A minibinder for a HicB family antitoxin

A tyrosine sits on a helix of our target, with a leucine and two cysteines nearby, forming a greasy patch on a largely acidic surface. The target is the type II toxin-antitoxin system HicB family antitoxin from Ligilactobacillus salivarius, possibly just one domain of it.

Here is its sequence: MQEVMSYRGYKGTIEYSLEDNVLHGEVLGIRSLLSYEGNTLQELKDDFEDTIDDYFECCKNHNMTPEKPYKQNIVINLEPDL

And here is our 63-residue starting binder: SLIARIIFAAITKIIPSEKDYSLEPQRRIVALIRSQKELSLEERKKLRKILMEAALIDRKKNQ

Structure prediction before any mutation:
């Protein structure tokens, strides 16, 4: 059971790096690496939200559609009703 | 700074690589950025943004 943050329909992980002594994480379910870090949970949350905003702006500036997150719970829908 | 320029150069060399499964080279660059305590949190954030943008541009070029 992993704690996650949510913003603009994206979910992101919360991890602690003992080696670097910092909180960090990444956005789940997309093929782009949207990573963030912070020294406190508030800084982490702020960086998570900023990173998603930057992703949208970057996509807009390059005429790209932001990727919708892939949901983990669709694996079983391959029922053979074909 | 010099370390930021080295990381920027690494981004430009590593990004055009394996397409299908590979966030792993990018995660390695992120881990390197995170380990650079001489850089401020803000400087590390800028490098992560540069990495993200470079990867997006590369993906578009390979489509």
């Amino acid at each position: 059971m992993q704690e996650v943050m949510s913003y603009r329909g994206y979910k992101g992980t919360i991890e602690y790096s003992l080696e670097d002594n910092v909180l960090h994480g990444e956005v789940l379910g997309i093929r782009s690496l949207l990573s963030y870090e912070g020294n406190t949970l508030q800084e982490l949350k702020d960086d998570f939200e900023d990173t998603i905003d930057d992703y949208f702006e970057c996509c807009k500036n390059h005429n790209m559609t932001p990727e919708k997150p892939y949901k983990q719970n669709i694996v079983i829908n391959l029922e053979p009703d074909l | 700074s010099l370390i930021a320029r080295i990381i920027f150069a690494a981004i430009t060399k590593i990004i055009p690589s394996e397409k299908d499964y590979s966030l792993e080279p990018q995660r390695r660059i992120v881990a390197l950025i995170r380990s650079q305590k001489e850089l401020s949190l803000e400087e590390r954030k800028k490098l992560r943004k540069i990495l993200m943008e470079a990867a997006l541009i590369d993906r578009k070029k390979n489509q």

That tyrosine is the target's Y55. The binder's third helix lies against it, while the second runs over the neighbouring strands and loops. Every structure and binding verdict here comes from computation rather than experiment. Each mutant is made from the best design so far, which I call the working design.

1. We begin with K13R in the binder's first helix, where the lysine has no lasting contact with the target. The predicted interaction keeps the strength of the working design. The arginine finds no partner either, and although binder R34 gains a hydrogen bond to target H24, we stay with lysine.

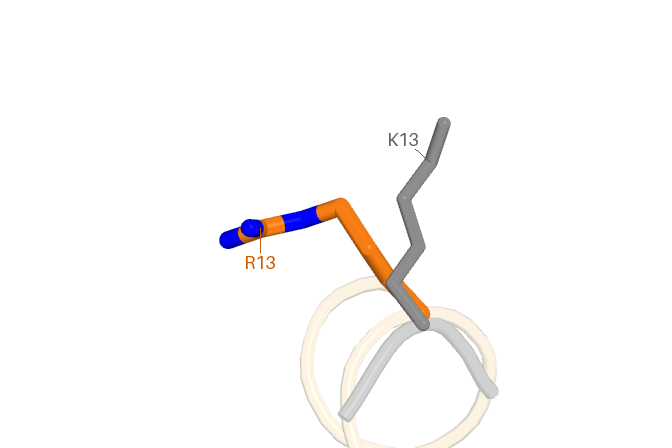
K13R, with the old side chain gray and the new one orange; target residues, blue in close-ups, are too distant to appear here. Here and below, any dashes link polar atoms that lie close in one sampled model; some don't hold up in repeat predictions, and the text doesn't count them.

2. Next come I6R and A10R in the first helix, with Y21F in a loop, all at positions without steady target contact. According to the model, they increase binding, and this becomes the working design. None of the new residues engages the target, so the contacts neither explain the gain nor single out a replacement.

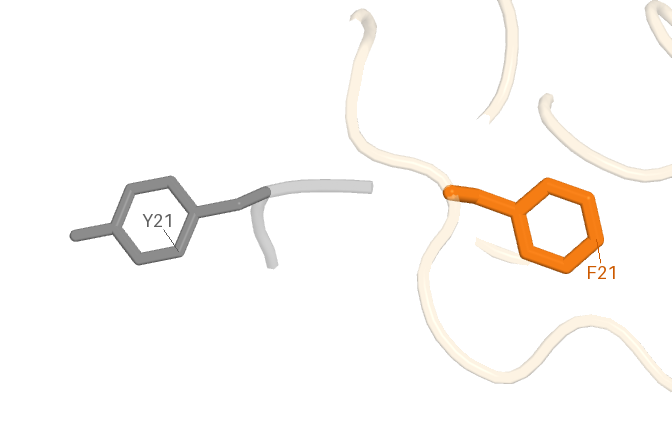
Y21F, with the old binder laid onto the new pose and no target residue within range.

3. R5A removes a first-helix arginine that has no regular partner on the target. With this replacement, the binder is expected to bind about equally well. Alanine also stays clear of the interface, and we keep R5.

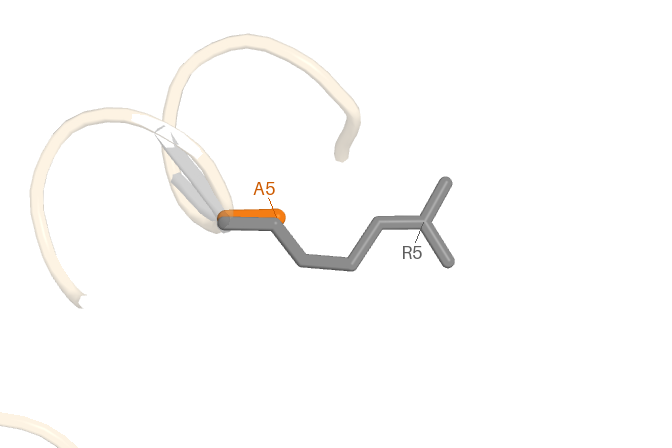
R5A, with no target residue near enough to draw.

4. M52Q changes a third-helix methionine that rests against target L34, D54 and Y55. My read of the prediction is a probable loss in affinity. Glutamine holds on to L34 alone. It is similar in length to methionine, but its polar amide presumably suits this greasy patch less well.

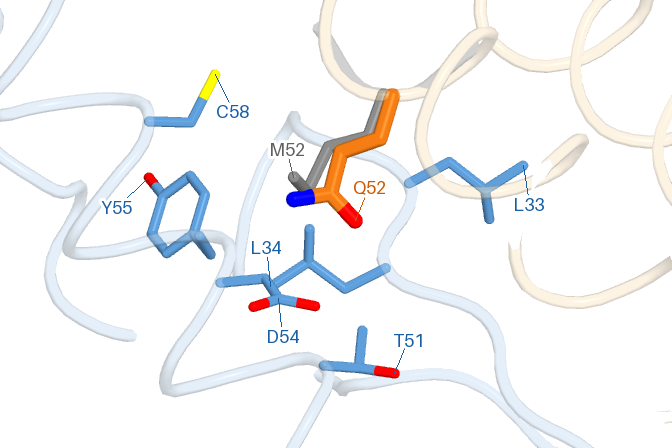
M52Q among target L34, D54, Y55 and their neighbours.

5. R59K alters a third-helix arginine that lies against target R31 and hydrogen bonds to its backbone and to S32. Modelled in the complex, the mutant seems no different as a binder. Lysine gives up R31 but keeps the S32 bond and meets target M64, perhaps an even trade. The arginine stays.

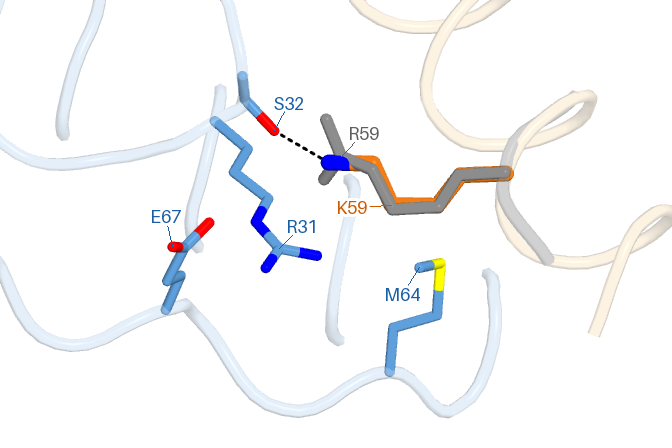
R59K beside target R31, S32, M64 and E67.

6. Now we combine L23P, E53Q and L56F. Binder L23 touches target L33, E53 touches C58 and hydrogen bonds to H62, and L56 nestles among Y55, C58, C59 and M64. The computed interaction loses strength against the working design. Proline only grazes the target, glutamine disengages, phenylalanine swaps Y55 for H62, and binder R59 lets go of R31. Any of these could contribute.

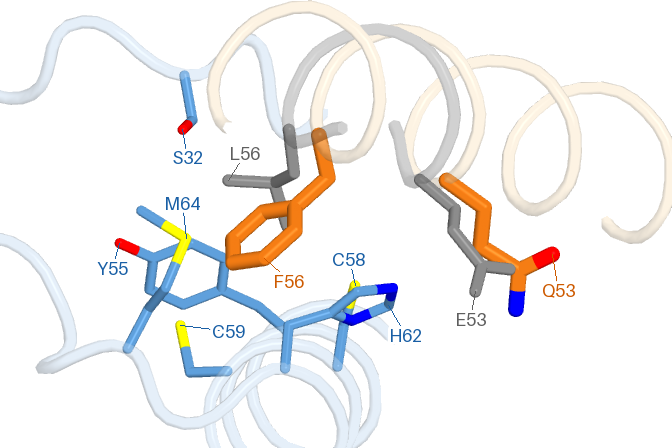
L56F and E53Q near target Y55, C58, H62 and M64.

7. This mutant carries Q26E, R27H and L56K. Binder Q26 and R27, on the second helix, both touch target L33, R27 forms a salt bridge with target E26, and L56 sits by Y55. In the model, binding decreases sharply. No reliable pose emerges, so I can only suspect the removal of a charge pair and the arrival of a charge in the greasy patch.

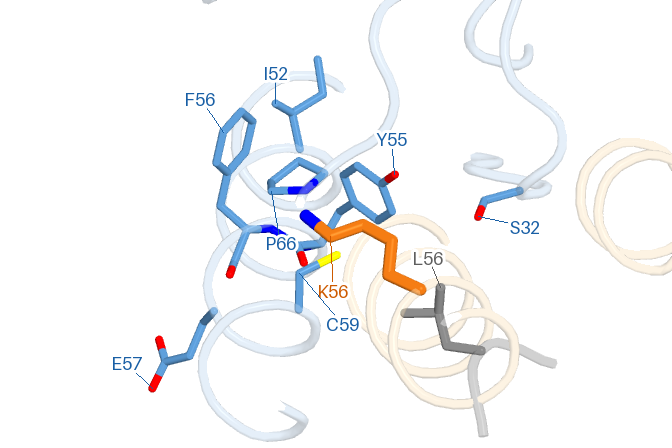
L56K, with the mutant laid onto the earlier pose, near target I52, Y55, F56 and C59.

8. Q26W puts a large ring where the binder's glutamine leans on target L33. If we make it, the binder is predicted to bind worse. Tryptophan still reaches L33, but binder R59 loses its hydrogen bond to the R31 backbone. The extra bulk may shift how the binder sits on that loop.

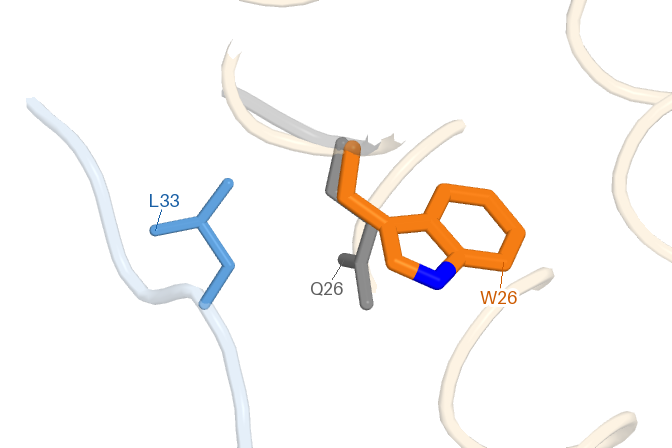
Q26W next to target L33.

9. Next are R34W, R48L and I57S. Binder R34 lies across target D20, V22 and H24, pairing with D20. R48 spans S35 to E37, bonds to the S35 backbone and pairs with E37 and D47, while I57 touches H62. I read the prediction as a probable large loss in affinity. Tryptophan keeps the packing and adds E37, leucine only rests on S35, and serine hardly reaches H62. The vanished salt bridges are a plausible cause, though no replacement is isolated.

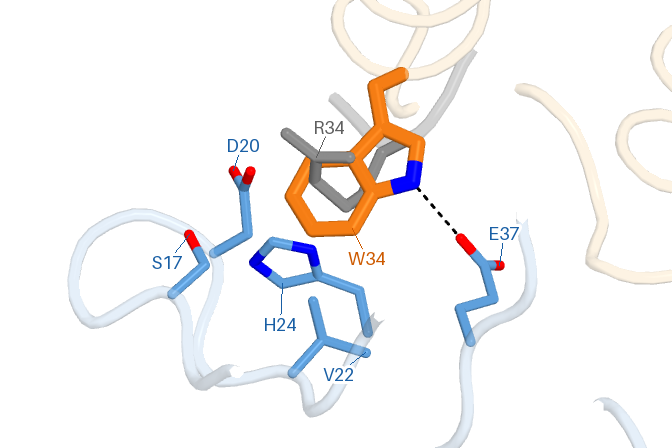
R34W against target D20, V22, H24 and E37.

10. R44F replaces a third-helix arginine that lies along target E37 and forms a salt bridge with it. The modelled mutant appears to be a far weaker binder. Phenylalanine still touches E37 but cannot balance its charge. Binder R34 switches its salt bridge from D20 to E37, and V30 and L41 lose contacts, suggesting that R44 helps organise its surroundings.

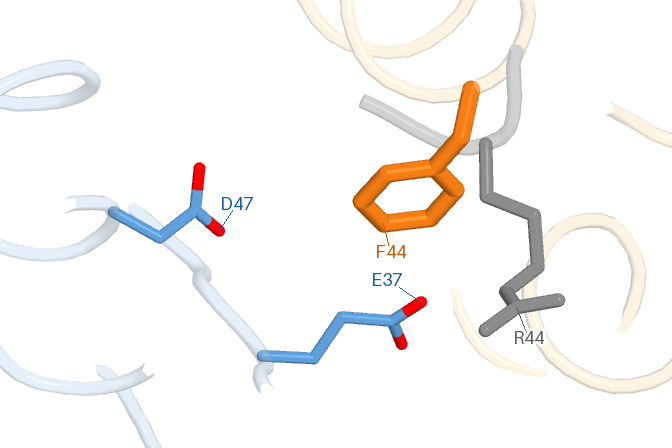
R44F with target E37 and D47.

11. Here we try R27W, L41Q and M52V. Binder R27 meets target E26 and L33, L41 covers E37 and G38, and M52 lies on L34, D54 and Y55. The predicted interaction is weaker than the working design's. Tryptophan merely brushes L33, glutamine hydrogen bonds to N39, and valine reaches only L34. Valine may be too short for the patch, though the other replacements cloud that reading.

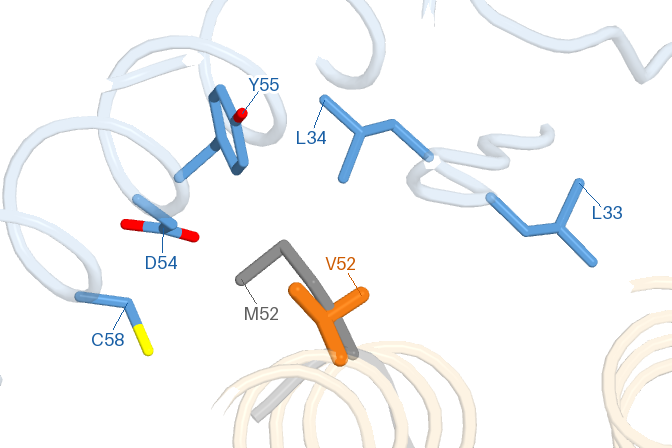
M52V facing target L34, D54 and Y55.

12. Now we take L41Q alone, changing the third-helix leucine over target E37 and G38. According to the model, binding is essentially unaffected, and we retain leucine. Glutamine this time hydrogen bonds to target E43, perhaps offsetting the lost packing. That points to R27W, M52V or both as the previous mutant's trouble.

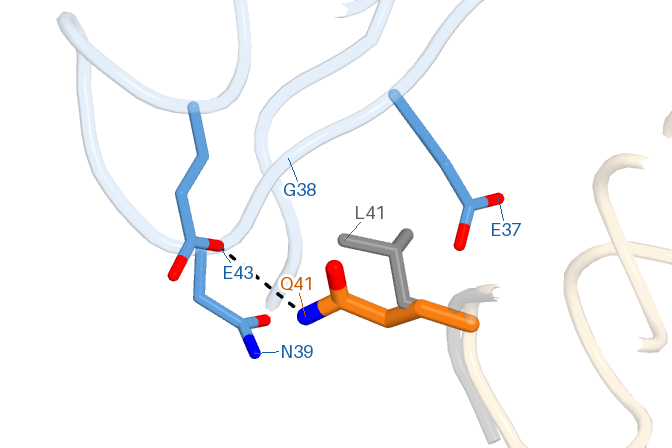
L41Q near target E37, G38, N39 and E43.

13. R34M, K37A and L56F come together. Binder R34 pairs with target D20, the loop residue K37 bonds to the D20 backbone, and L56 occupies the Y55 patch. With these changes, the binder is expected to bind far worse. The pose is too uncertain to give contacts, but stripping two positive charges from around D20 could well be costly.

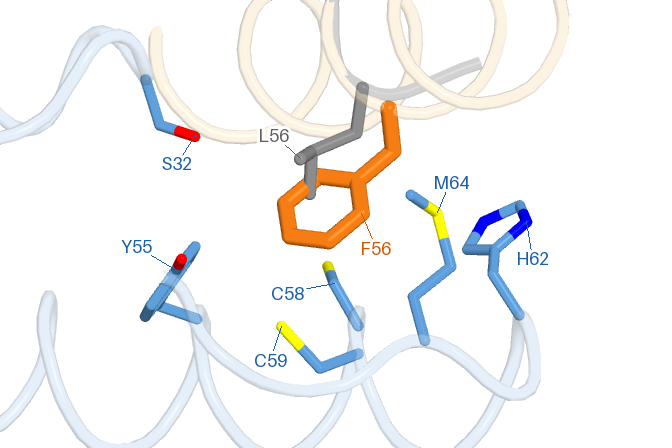
L56F amid target Y55, C58, C59, H62 and M64.

14. Consider R34K, S35V and L56Y. Binder R34 covers target D20, V22 and H24, binder S35 skims D20, and L56 rests by Y55. My read of the model is that affinity probably falls a long way. Lysine keeps only V22, valine still skims D20, and tyrosine misses Y55 and C59. Hydrogen bonds to target H62 and R31 also go. Charge alone may not suffice at binder position 34, but the effects are entangled.

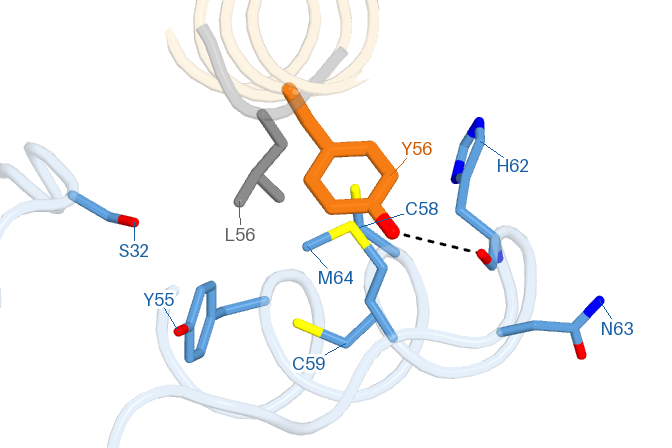
L56Y with target Y55, C58, C59 and M64.

15. P16V changes a first-helix proline with no persistent target contact. Modelled with the target, the mutant seems a stronger binder, and it becomes the working design. Valine also stays off the interface, while binder L41 gains target N39 and R59 leaves R31. Restoring a backbone amide hydrogen may settle the helix, but the contacts offer no clear explanation.

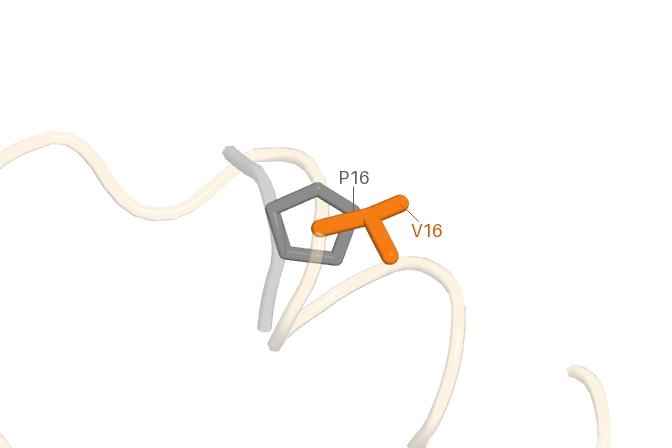
P16V, with no target residue close by.

16. We move to R34N, K37R and R59L. Binder R34 still covers target D20, V22 and H24, K37 now has no steady partner, and R59 meets S32 and M64 and pairs with E67. The computed interaction loses a great deal of strength. Asparagine scarcely reaches D20 and E37, the new arginine stays unengaged, and leucine retains only M64. The lost salt bridges are my likeliest suspects.

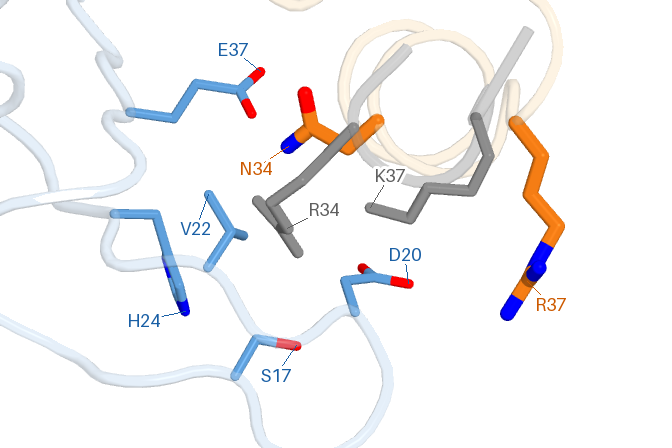
R34N and K37R near target D20, V22, H24 and E37.

17. R27K changes the arginine that pairs with target E26 and leans on L33. The model has binding about unchanged, and we keep arginine. Lysine makes only glancing contact with either residue, so a firm salt bridge here seems dispensable, at least while the positive charge remains.

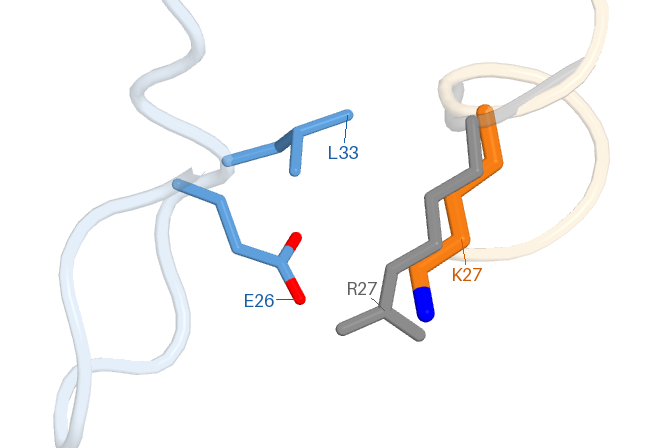
R27K beside target E26 and L33.

18. E43D shortens a glutamate on the binder's third helix that makes no steady target contact. If we make it, the binder is predicted to bind about as well. Aspartate finds no partner, and binder L41 slips off target N39 at little apparent cost. We do not carry it forward.

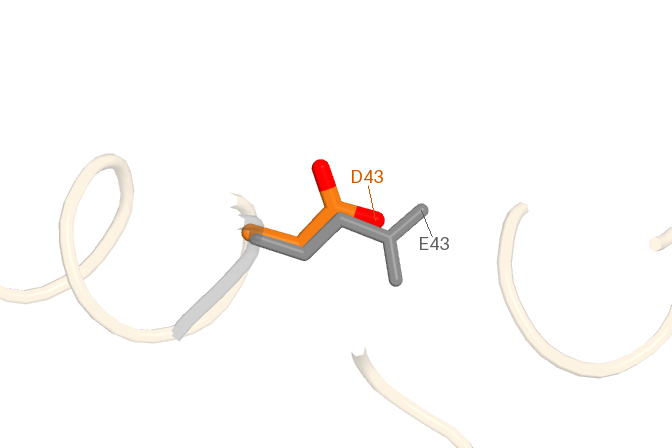
E43D, with no target residue in drawing range.

19. R27A, R44L and R59L remove binder arginines that pair with target E26, E37 and E67, respectively. I read this prediction as a probable steep drop in affinity. There is no trustworthy pose to inspect, but losing so much positive charge against an acidic surface is a reasonable explanation, consistent with R44F.

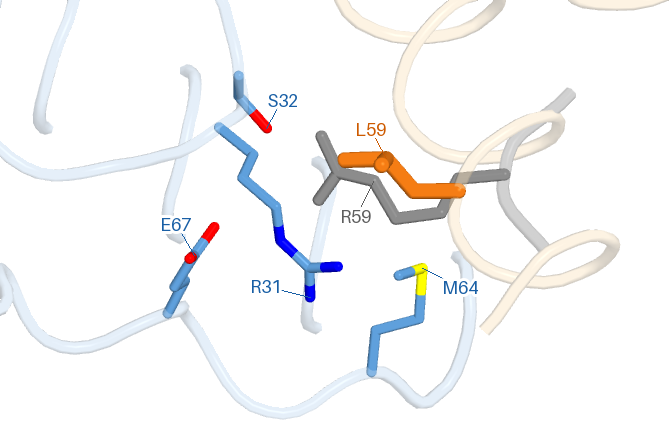
R59L with target R31, S32, M64 and E67.

The best design overall carries I6R, A10R, P16V and Y21F. It is predicted to bind far better than the start, with a confidently modelled interface.

Its sequence is: SLIARRIFARITKIIVSEKDFSLEPQRRIVALIRSQKELSLEERKKLRKILMEAALIDRKKNQ

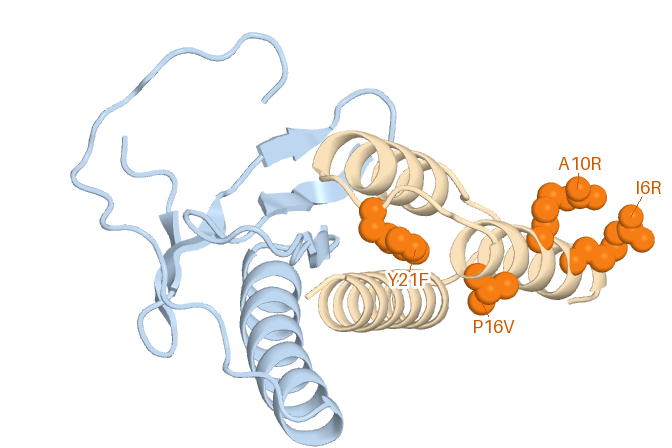
The final complex, with the target pale blue, the binder pale orange and the side chains that differ from the start as orange spheres.

So what does this target want? The predictions favor arginines facing its acids: binder R44 at target E37, the clearest case, and probably R34 at D20 and R48 at E37 and D47, which change only in combinations. At the Y55 patch they favor flexible hydrophobic side chains, with methionine at binder position 52 and, less certainly, leucine at 56. They tolerate lysine at 27 or 59 and glutamine at 41.

They argue against neutralising the central arginines, putting a polar side chain at 52 or placing tryptophan at 26, and every combination with a ring or a charge at 56 is predicted to bind worse. The predicted gains all come from positions without steady target contact, which favors preserving this binding face and exploring the scaffold behind it.